The target is TerW, a protein from Enterobacteriaceae. The site spans its N-terminal stretch, several helices and the neighboring loops, and mixes hydrophobic patches with charged side chains. The binder is a helical minibinder of 91 residues.

Target sequence: MQLNTRQERVYTLANILGSGKPVSAQSITATLACSEPTLSRALKELRETYAAEIKYSKAGHSYQMVHSGLLDKKTLKRMSEALDLNSDLKTHDQGHGWYWIRI

Starting binder: MEELLRKLKIALKLEKDEEKRMVLKLSIAVLQAFSELVKDGNTENVNERNYKIVLKQAEKLRKAGYDDIAEEWEKVIIKMYKDFLKAVAAQ

A model of the two together, with the target as the first chain:
């Protein structure tokens, strides 16, 4: 199943937060190439659909997943594999046997 | 569970509205993730809080116009959680 841009963002965010360590909003928005309102929508998706508990720290302007909900190691691995496959499909669609840079 | 997953995939093949397609895609992903946690006996991630959130996905399915699928979702998730609790109690 191919991922659309919204799914790619949610899956990438899940993997960024999946370690349980705090990550700054600046680092996340740079990685996702998105605005803070767009980040807020992706966080809402993880909270409401995947049952993740993600706290915000004013001191660091950072987010930390404190309970994984459905985002256990197996689920995060499947999300990462889906992202890799989606990237490979985009590379393959460019029509040559030459390797693309993986993201 | 397999029948519910099949219905979701068929609905996704037929659905043309991108927002409704996203609801169906997320429902498939959530069903697969929750069922794997249940199958693995994951007492850390299968709990009442997470169960209630998964159950509420039916509300999004209803808003997308999939009332019959939403009803089956509720029955399947309730049964999965009930069976999970029985299996954990037997240990």
């Amino acid at each position: 199943m191919q991922l659309n841009t919204r799914q790619e963002r949610v899956y990438t965010l899940a993997n960024i937060l999946g370690s349980g360590k705090p990550v700054s909003a600046q680092s996340i928005t740079a990685t996702l190439a998105c605005s803070e309102p767009t980040l807020s929508r992706a966080l809402k998706e993880l909270r409401e659909t995947y049952a993740a508990e993600i706290k915000y720290s004013k001191a660091g302007h950072s987010y930390q997943m404190v309970h994984s909900g459905l985002l256990d190691k197996k689920t995060l691995k499947r999300m990462s594999e889906a992202l890799d496959l989606n990237s490979d499909l985009k590379t393959h669609d460019q029509g040559h046997g030459w390797y693309w840079i993986r993201i | 569970m397999e029948e519910l997953l099949r219905k979701l995939k068929i609905a996704l093949k037929l659905e043309k509205d991108e927002e409704k397609r996203m609801v169906l895609k997320l429902s498939i992903a959530v069903l697969q993730a929750f069922s794997e946690l249940v199958k693995d006996g994951n007492t850390e991630n299968v709990n009442e809080r997470n169960y209630k959130i998964v159950l509420k996905q039916a509300e999004k399915l209803r808003k997308a116009g999939y009332d019959d699928i939403a009803e089956e979702w509720e029955k399947v998730i309730i049964k999965m959680y009930k069976d999970f609790l029985k299996a954990v109690a037997a240990q």

The binder's second helix runs from the target's Arg6 and Gln7, past Tyr50, to Leu70 and Lys74. A binder loop meets the target's Ser68 and Gly69, and the third helix lies along the target's Thr49, Ala51 and Glu53.

Each step alters the best design so far, the baseline, and is compared with it. All structures, and all verdicts on whether a change helps, hurts or makes no difference, are computed rather than measured.

The first step, N45A, ranks worse than the starting design. From its loop, the binder's Asn45 hydrogen bonds to the target's Ser68 and the backbone of Gly69. Alanine's methyl group can form neither bond, and the variant has no reliable predicted placement, which suggests that the amide helps anchor the loop. Asn45 stays.

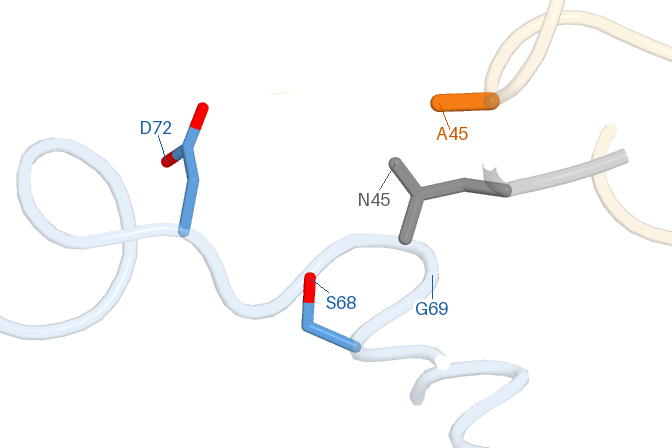
N45A, with the old side chain in gray, the new one in orange, and the target's Ser68, Gly69 and Asp72 in blue. The close-ups each come from a single predicted structure, whose polar contacts are dashed; the description keeps to bonds found in a majority of the models.

With M22V, the design is less likely to bind, by the model. Met22, on the binder's second helix, rests against the target's Arg6 and Gln7. Valine is shorter and branches close to the backbone, so it may not reach them, though its position is uncertain. The baseline keeps methionine.

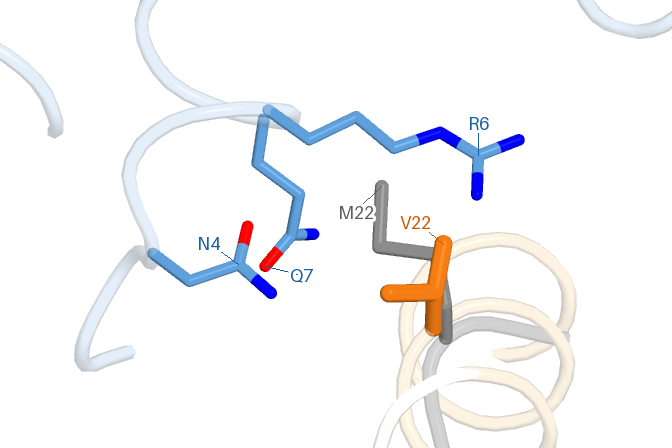
M22V beside the target's Asn4, Arg6 and Gln7.

Pairing M22E with A33Q ranks far lower and is dropped. Glutamate puts a charge where methionine meets the target's Arg6 and Gln7. Farther along the same helix, glutamine adds bulk where Ala33 only grazes the target's Leu70, Thr75 and Arg78. No dependable complex emerges, and either substitution could be responsible.

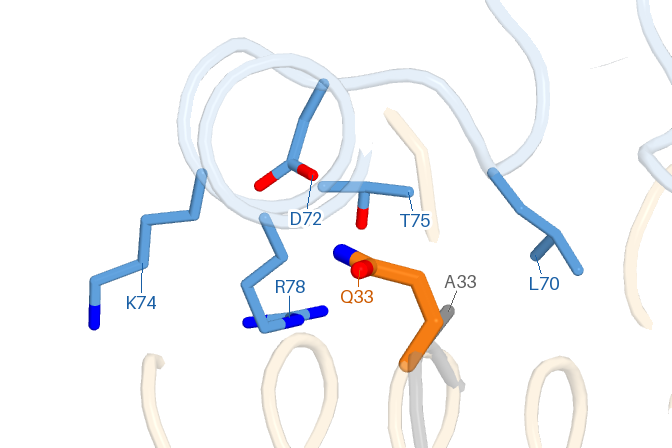
A33Q, overlaid on the baseline's pose, near the target's Leu70, Thr75 and Arg78.

Next comes R49K, which ranks far worse. Arg49, on the binder's third helix, hydrogen bonds to the backbone of the target's Ala51 and lies against Glu53, forming a salt bridge with it. Lysine keeps the charge, yet the model cannot place this variant with confidence. Arginine's longer reach and flat guanidinium group, which can donate hydrogen bonds in several directions, probably matter here, and it stays.

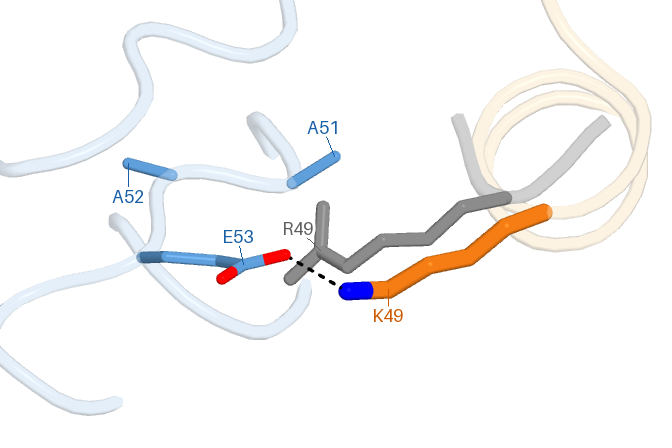
R49K with the target's Ala51, Ala52 and Glu53.

Q32S leaves the ranking about where it is. The binder's Gln32 only brushes the target's Arg78 from the second helix, and serine makes no lasting contact. There seems to be little to lose, and the baseline is unchanged.

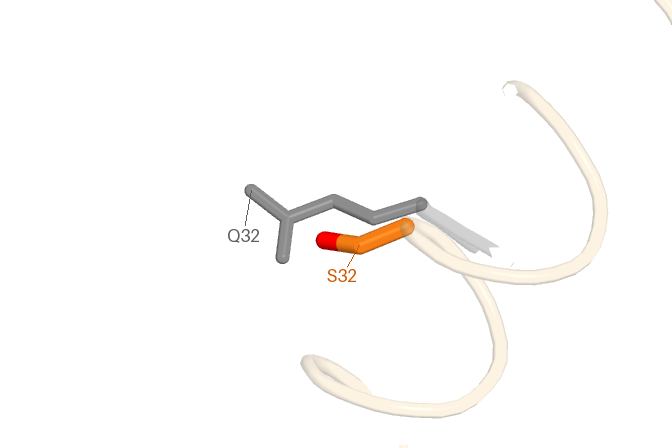
Q32S, with no target residue near enough to be drawn.

The substitution N50H is expected to reduce affinity sharply. The binder's Asn50 sits against the target's Ala51 from the third helix. A histidine ring may be too bulky for that spot, although there is no trustworthy structure to confirm a clash. Asparagine is retained.

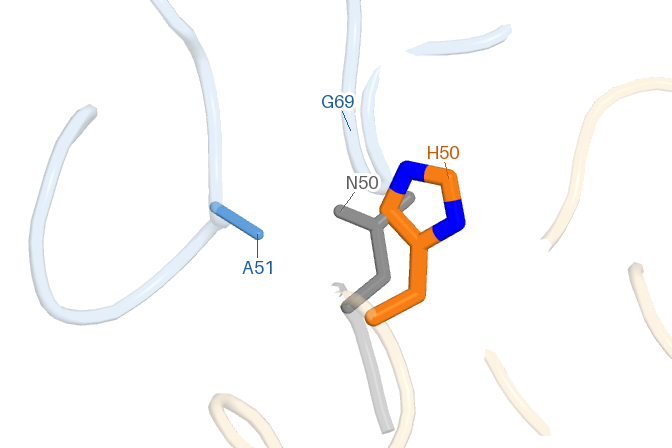
N50H, overlaid on the baseline's pose, beside the target's Ala51 and Gly69.

Together, K25G and I53L rank lower and are set aside. Glycine removes the side chain that the binder's Lys25 lays against the target's Gln7, and it tends to destabilize helices. Leucine shifts the branch point of the binder's Ile53, which contacts the target's Ala51. The variant's placement is unclear, and the two effects cannot be separated.

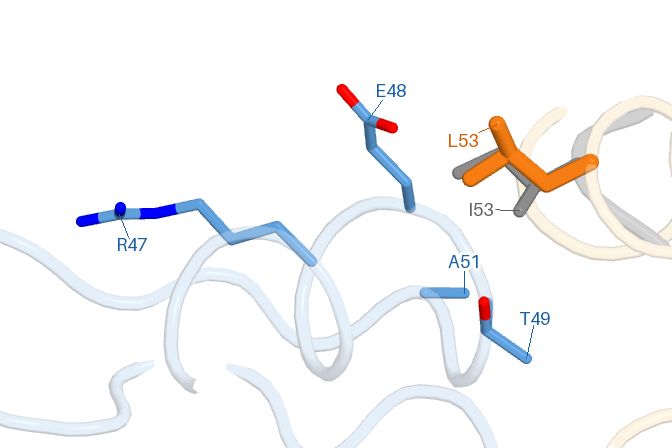
I53L near the target's Arg47, Glu48, Thr49 and Ala51.

With E36D, the design ranks higher. Glu36, on the binder's second helix, forms a salt bridge with the target's Lys74. Aspartate, one methylene shorter, rests against Lys74 and pairs its charge with the target's Arg78 instead. The shorter acid appears to fit these two basic residues better, and E36D joins the baseline.

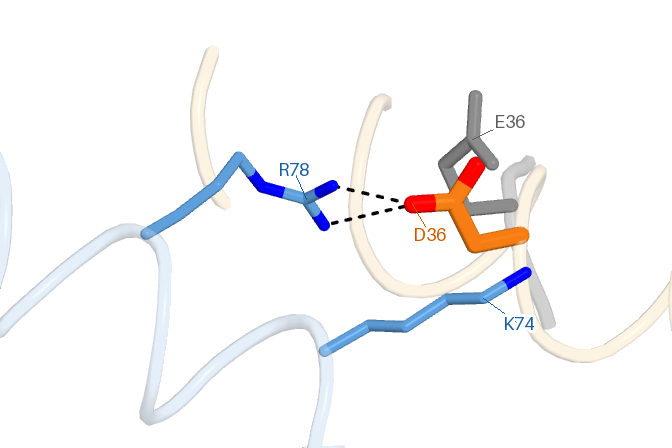
E36D with the target's Lys74 and Arg78.

Combining R49N and N50L makes the design much less likely to bind, by the model. Asparagine lacks the charge and reach that the binder's Arg49 brings to the target's Glu53, while leucine replaces a small polar neighbor of the target's Ala51 with a hydrophobic one. The prediction settles on no clear arrangement, and neither substitution is kept.

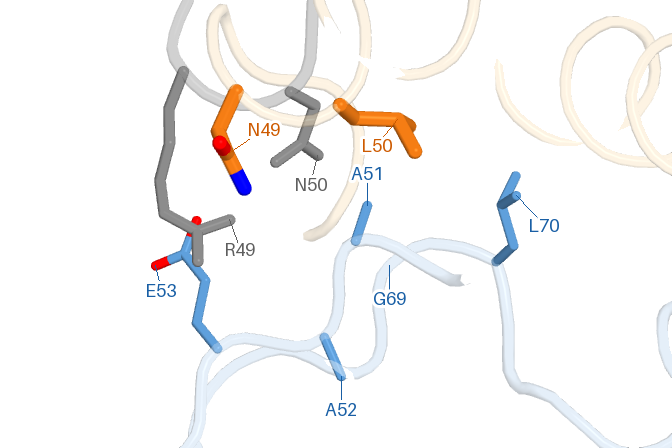
R49N and N50L near the target's Ala51, Glu53, Gly69 and Leu70.

A33E ranks far below the baseline. The binder's Ala33 now nestles against the target's Thr75. An acid might seem suited to the target's nearby Lys74 and Arg78, but the variant cannot be reliably positioned. A lack of room is a plausible reason, and would also fit the earlier result for the pair containing A33Q. Alanine remains.

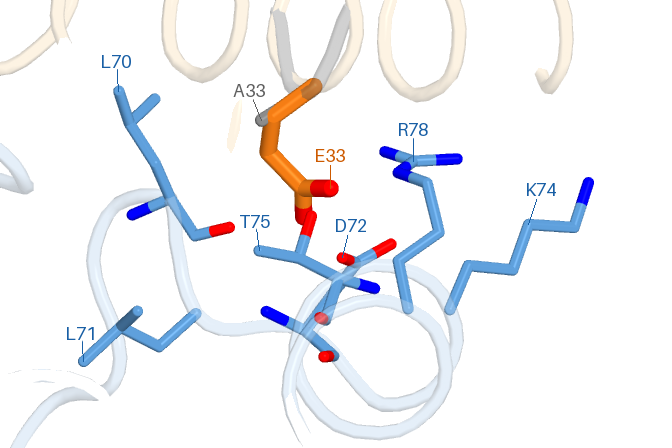
A33E, overlaid on the baseline's pose, among the target's Leu70, Asp72, Lys74, Thr75 and Arg78.

The next step joins R49I with Q57Y and ranks far worse. Isoleucine cannot reproduce arginine's polar bonds to the target's Ala51 and Glu53, and tyrosine adds a large ring where the binder's Gln57 skims the target's Thr49. The complex is uncertain and the pair is discarded. Losing arginine could be enough, given R49K, but tyrosine's share is unknown.

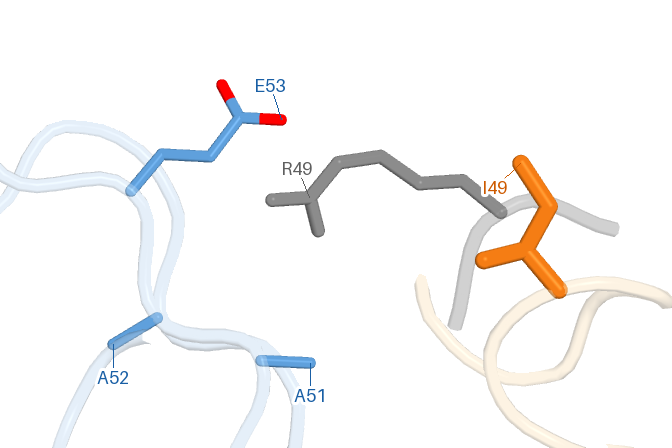
R49I beside the target's Ala51, Ala52 and Glu53.

M22N with F34V ranks about level with the baseline. The binder's Asn22 still touches the target's Arg6 and trades the Gln7 contact for a hydrogen bond to Asn4. Its Val34 settles against the target's Leu70, which phenylalanine hardly meets. Elsewhere, the binder's Glu18 gains a hydrogen bond to the target's Asn4, and its Gln32 leans on the target's Arg78. These new contacts bring no net gain, so the pair is not carried forward.

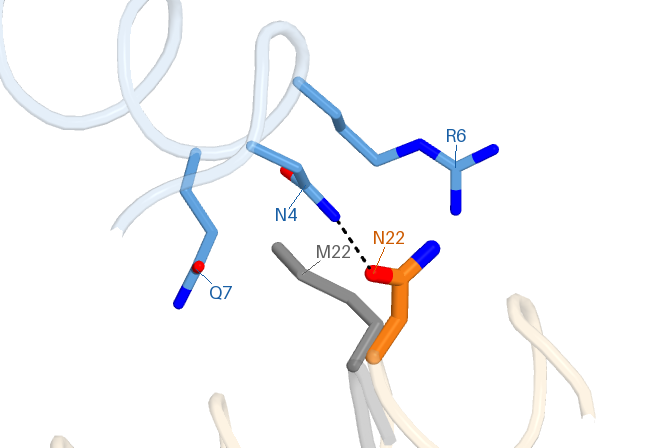
M22N with the target's Asn4, Arg6 and Gln7.

On its own, F34L is expected to reduce affinity greatly. The slight contact between the binder's Phe34 and the target's Leu70 does not explain this, and the variant offers no firm structure to inspect. Since valine is tolerated alongside M22N, simply losing the ring is an unconvincing explanation too. Phe34 stays.

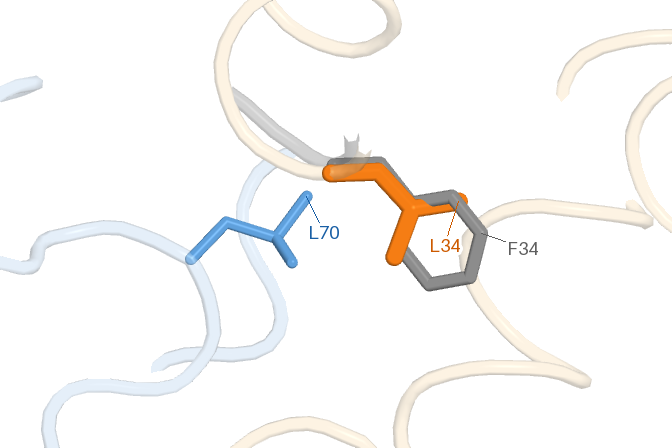
F34L next to the target's Leu70.

L26Q ranks far higher. Leu26, midway along the binder's second helix, lies against the target's Glu45 and Tyr50. Glutamine hydrogen bonds to Glu45 and touches the target's Thr49, while the binder's Val30 and Gln32 pick up contacts with the target's Tyr50 and Arg78, respectively. An amide is a natural neighbor for an acid, but the gain may owe more to removing an ill-fitting leucine and letting the helix settle. This becomes the baseline.

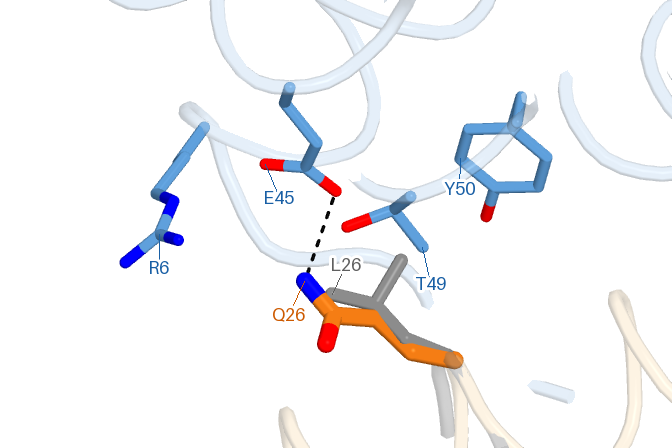
L26Q among the target's Arg6, Glu45, Thr49 and Tyr50.

Adding K25H and A29M makes the design more likely to bind, by the model. In the baseline, the binder's Lys25 touches the target's Met1 and Gln7 and hydrogen bonds to the backbone of Gln2. Histidine gives up that bond but keeps both other contacts, reaches the target's Leu3 and hydrogen bonds to its Tyr11.

One helical turn away, the binder's Ala29 meets only the target's Tyr50, whereas the long, flexible methionine also reaches Tyr11, Arg78 and Met79. In addition, the binder's Glu18 bonds to the target's Asn4, and its Asn45 rests against the target's Gly69. Fuller packing on a largely hydrophobic patch probably helps, though neither substitution can be credited alone. Both are carried forward.

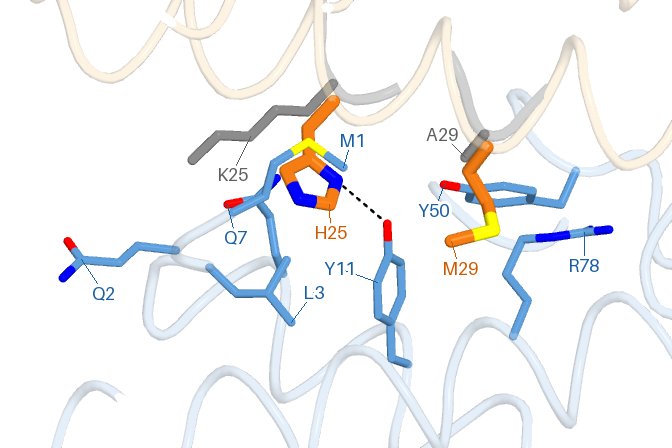
K25H and A29M with the target's Met1, Leu3, Gln7, Tyr11, Tyr50 and Arg78.

M22Q makes no real difference to the ranking. Glutamine preserves methionine's contacts with the target's Arg6 and Gln7 and adds hydrogen bonds to Gln7 and Glu45. Those bonds may only repay the cost of stripping water from the polar groups. The binder keeps Met22.

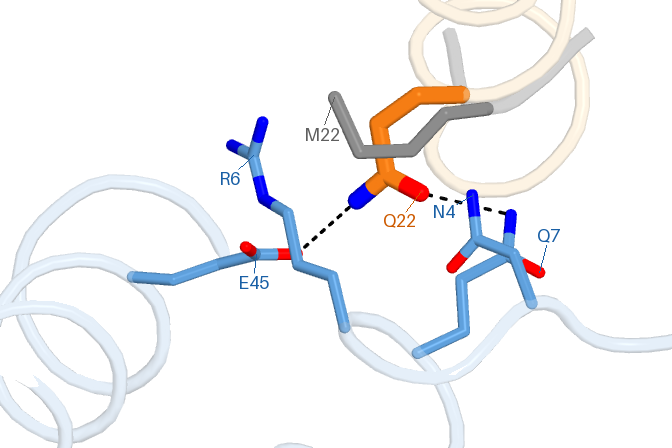
M22Q near the target's Asn4, Arg6, Gln7 and Glu45.

With Q26Y, predicted affinity is about the same. The hydrogen bond to the target's Glu45 gives way to a ring lying against Gln7, Tyr11, Glu45 and Tyr50. The binder's Lys60 gains a salt bridge to that glutamate, while its Ile53 loses touch with the target's Thr49. Gains and losses may cancel, and glutamine stays.

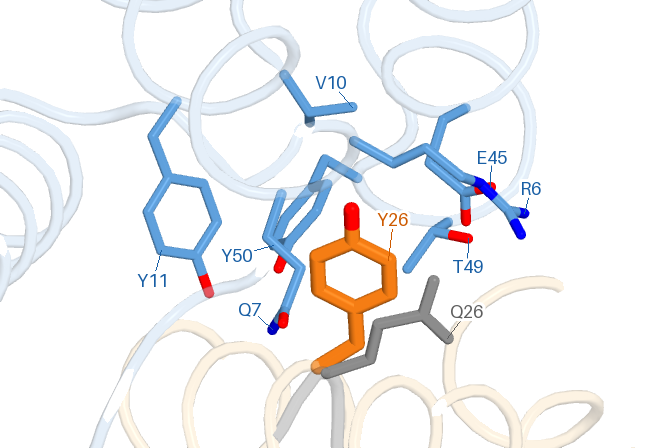
Q26Y among the target's Gln7, Tyr11, Glu45 and Tyr50.

Q26P also ranks on a par with the baseline, which stands. Proline makes only glancing contact with the target's Gln7, Glu45, Thr49 and Tyr50, and the binder's Asn45 and Ile53 lose their packing against the target's Gly69 and Thr49. The contacts do not explain this tolerance, especially for a residue that usually disrupts helices. It does suggest that the Glu45 hydrogen bond is dispensable, at least once the binder has His25 and Met29.

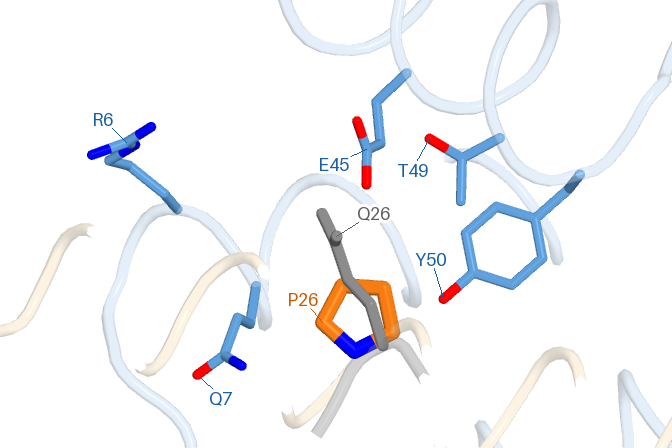
Q26P beside the target's Gln7, Glu45, Thr49 and Tyr50.

The best design overall carries K25H, L26Q, A29M and E36D. It ranks far better than the start, and its interface is predicted with confidence.

Final binder: MEELLRKLKIALKLEKDEEKRMVLHQSIMVLQAFSDLVKDGNTENVNERNYKIVLKQAEKLRKAGYDDIAEEWEKVIIKMYKDFLKAVAAQ

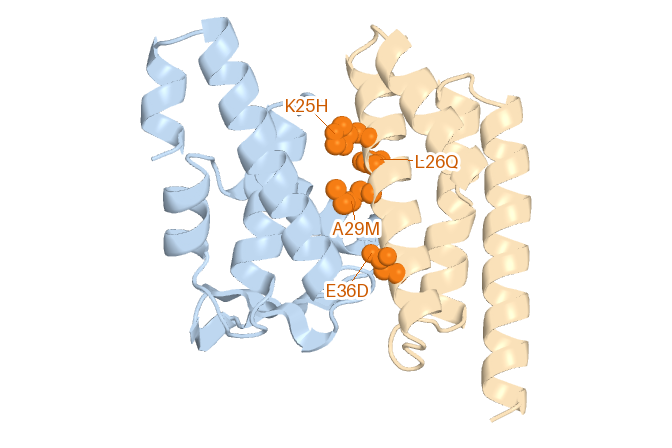
The whole final complex, with the target in pale blue, the binder in pale orange, and the side chains changed by K25H, L26Q, A29M and E36D as orange spheres.

Against TerW, the predictions favor a second helix that matches each patch it crosses. Histidine at binder position 25 and methionine at 29 together cover the target's N-terminus and the surface around Tyr11 and Tyr50. At position 36, a short acid suits the target's Lys74 and Arg78. Position 26 prefers glutamine to leucine, though tyrosine and proline do about as well as glutamine. Position 22 accepts methionine or glutamine against the target's Arg6 and Gln7, and serine can stand in at 32 in the starting design.

The loop and third helix appear less forgiving. The model favors keeping the binder's Asn45 for the target's Ser68 and Gly69, Arg49 for the target's Ala51 backbone and Glu53, and the compact Asn50 beside that same alanine. It argues against replacing Arg49, even with lysine, and, back on the second helix, against valine at 22, leucine at 34, or a long polar side chain in place of the small Ala33.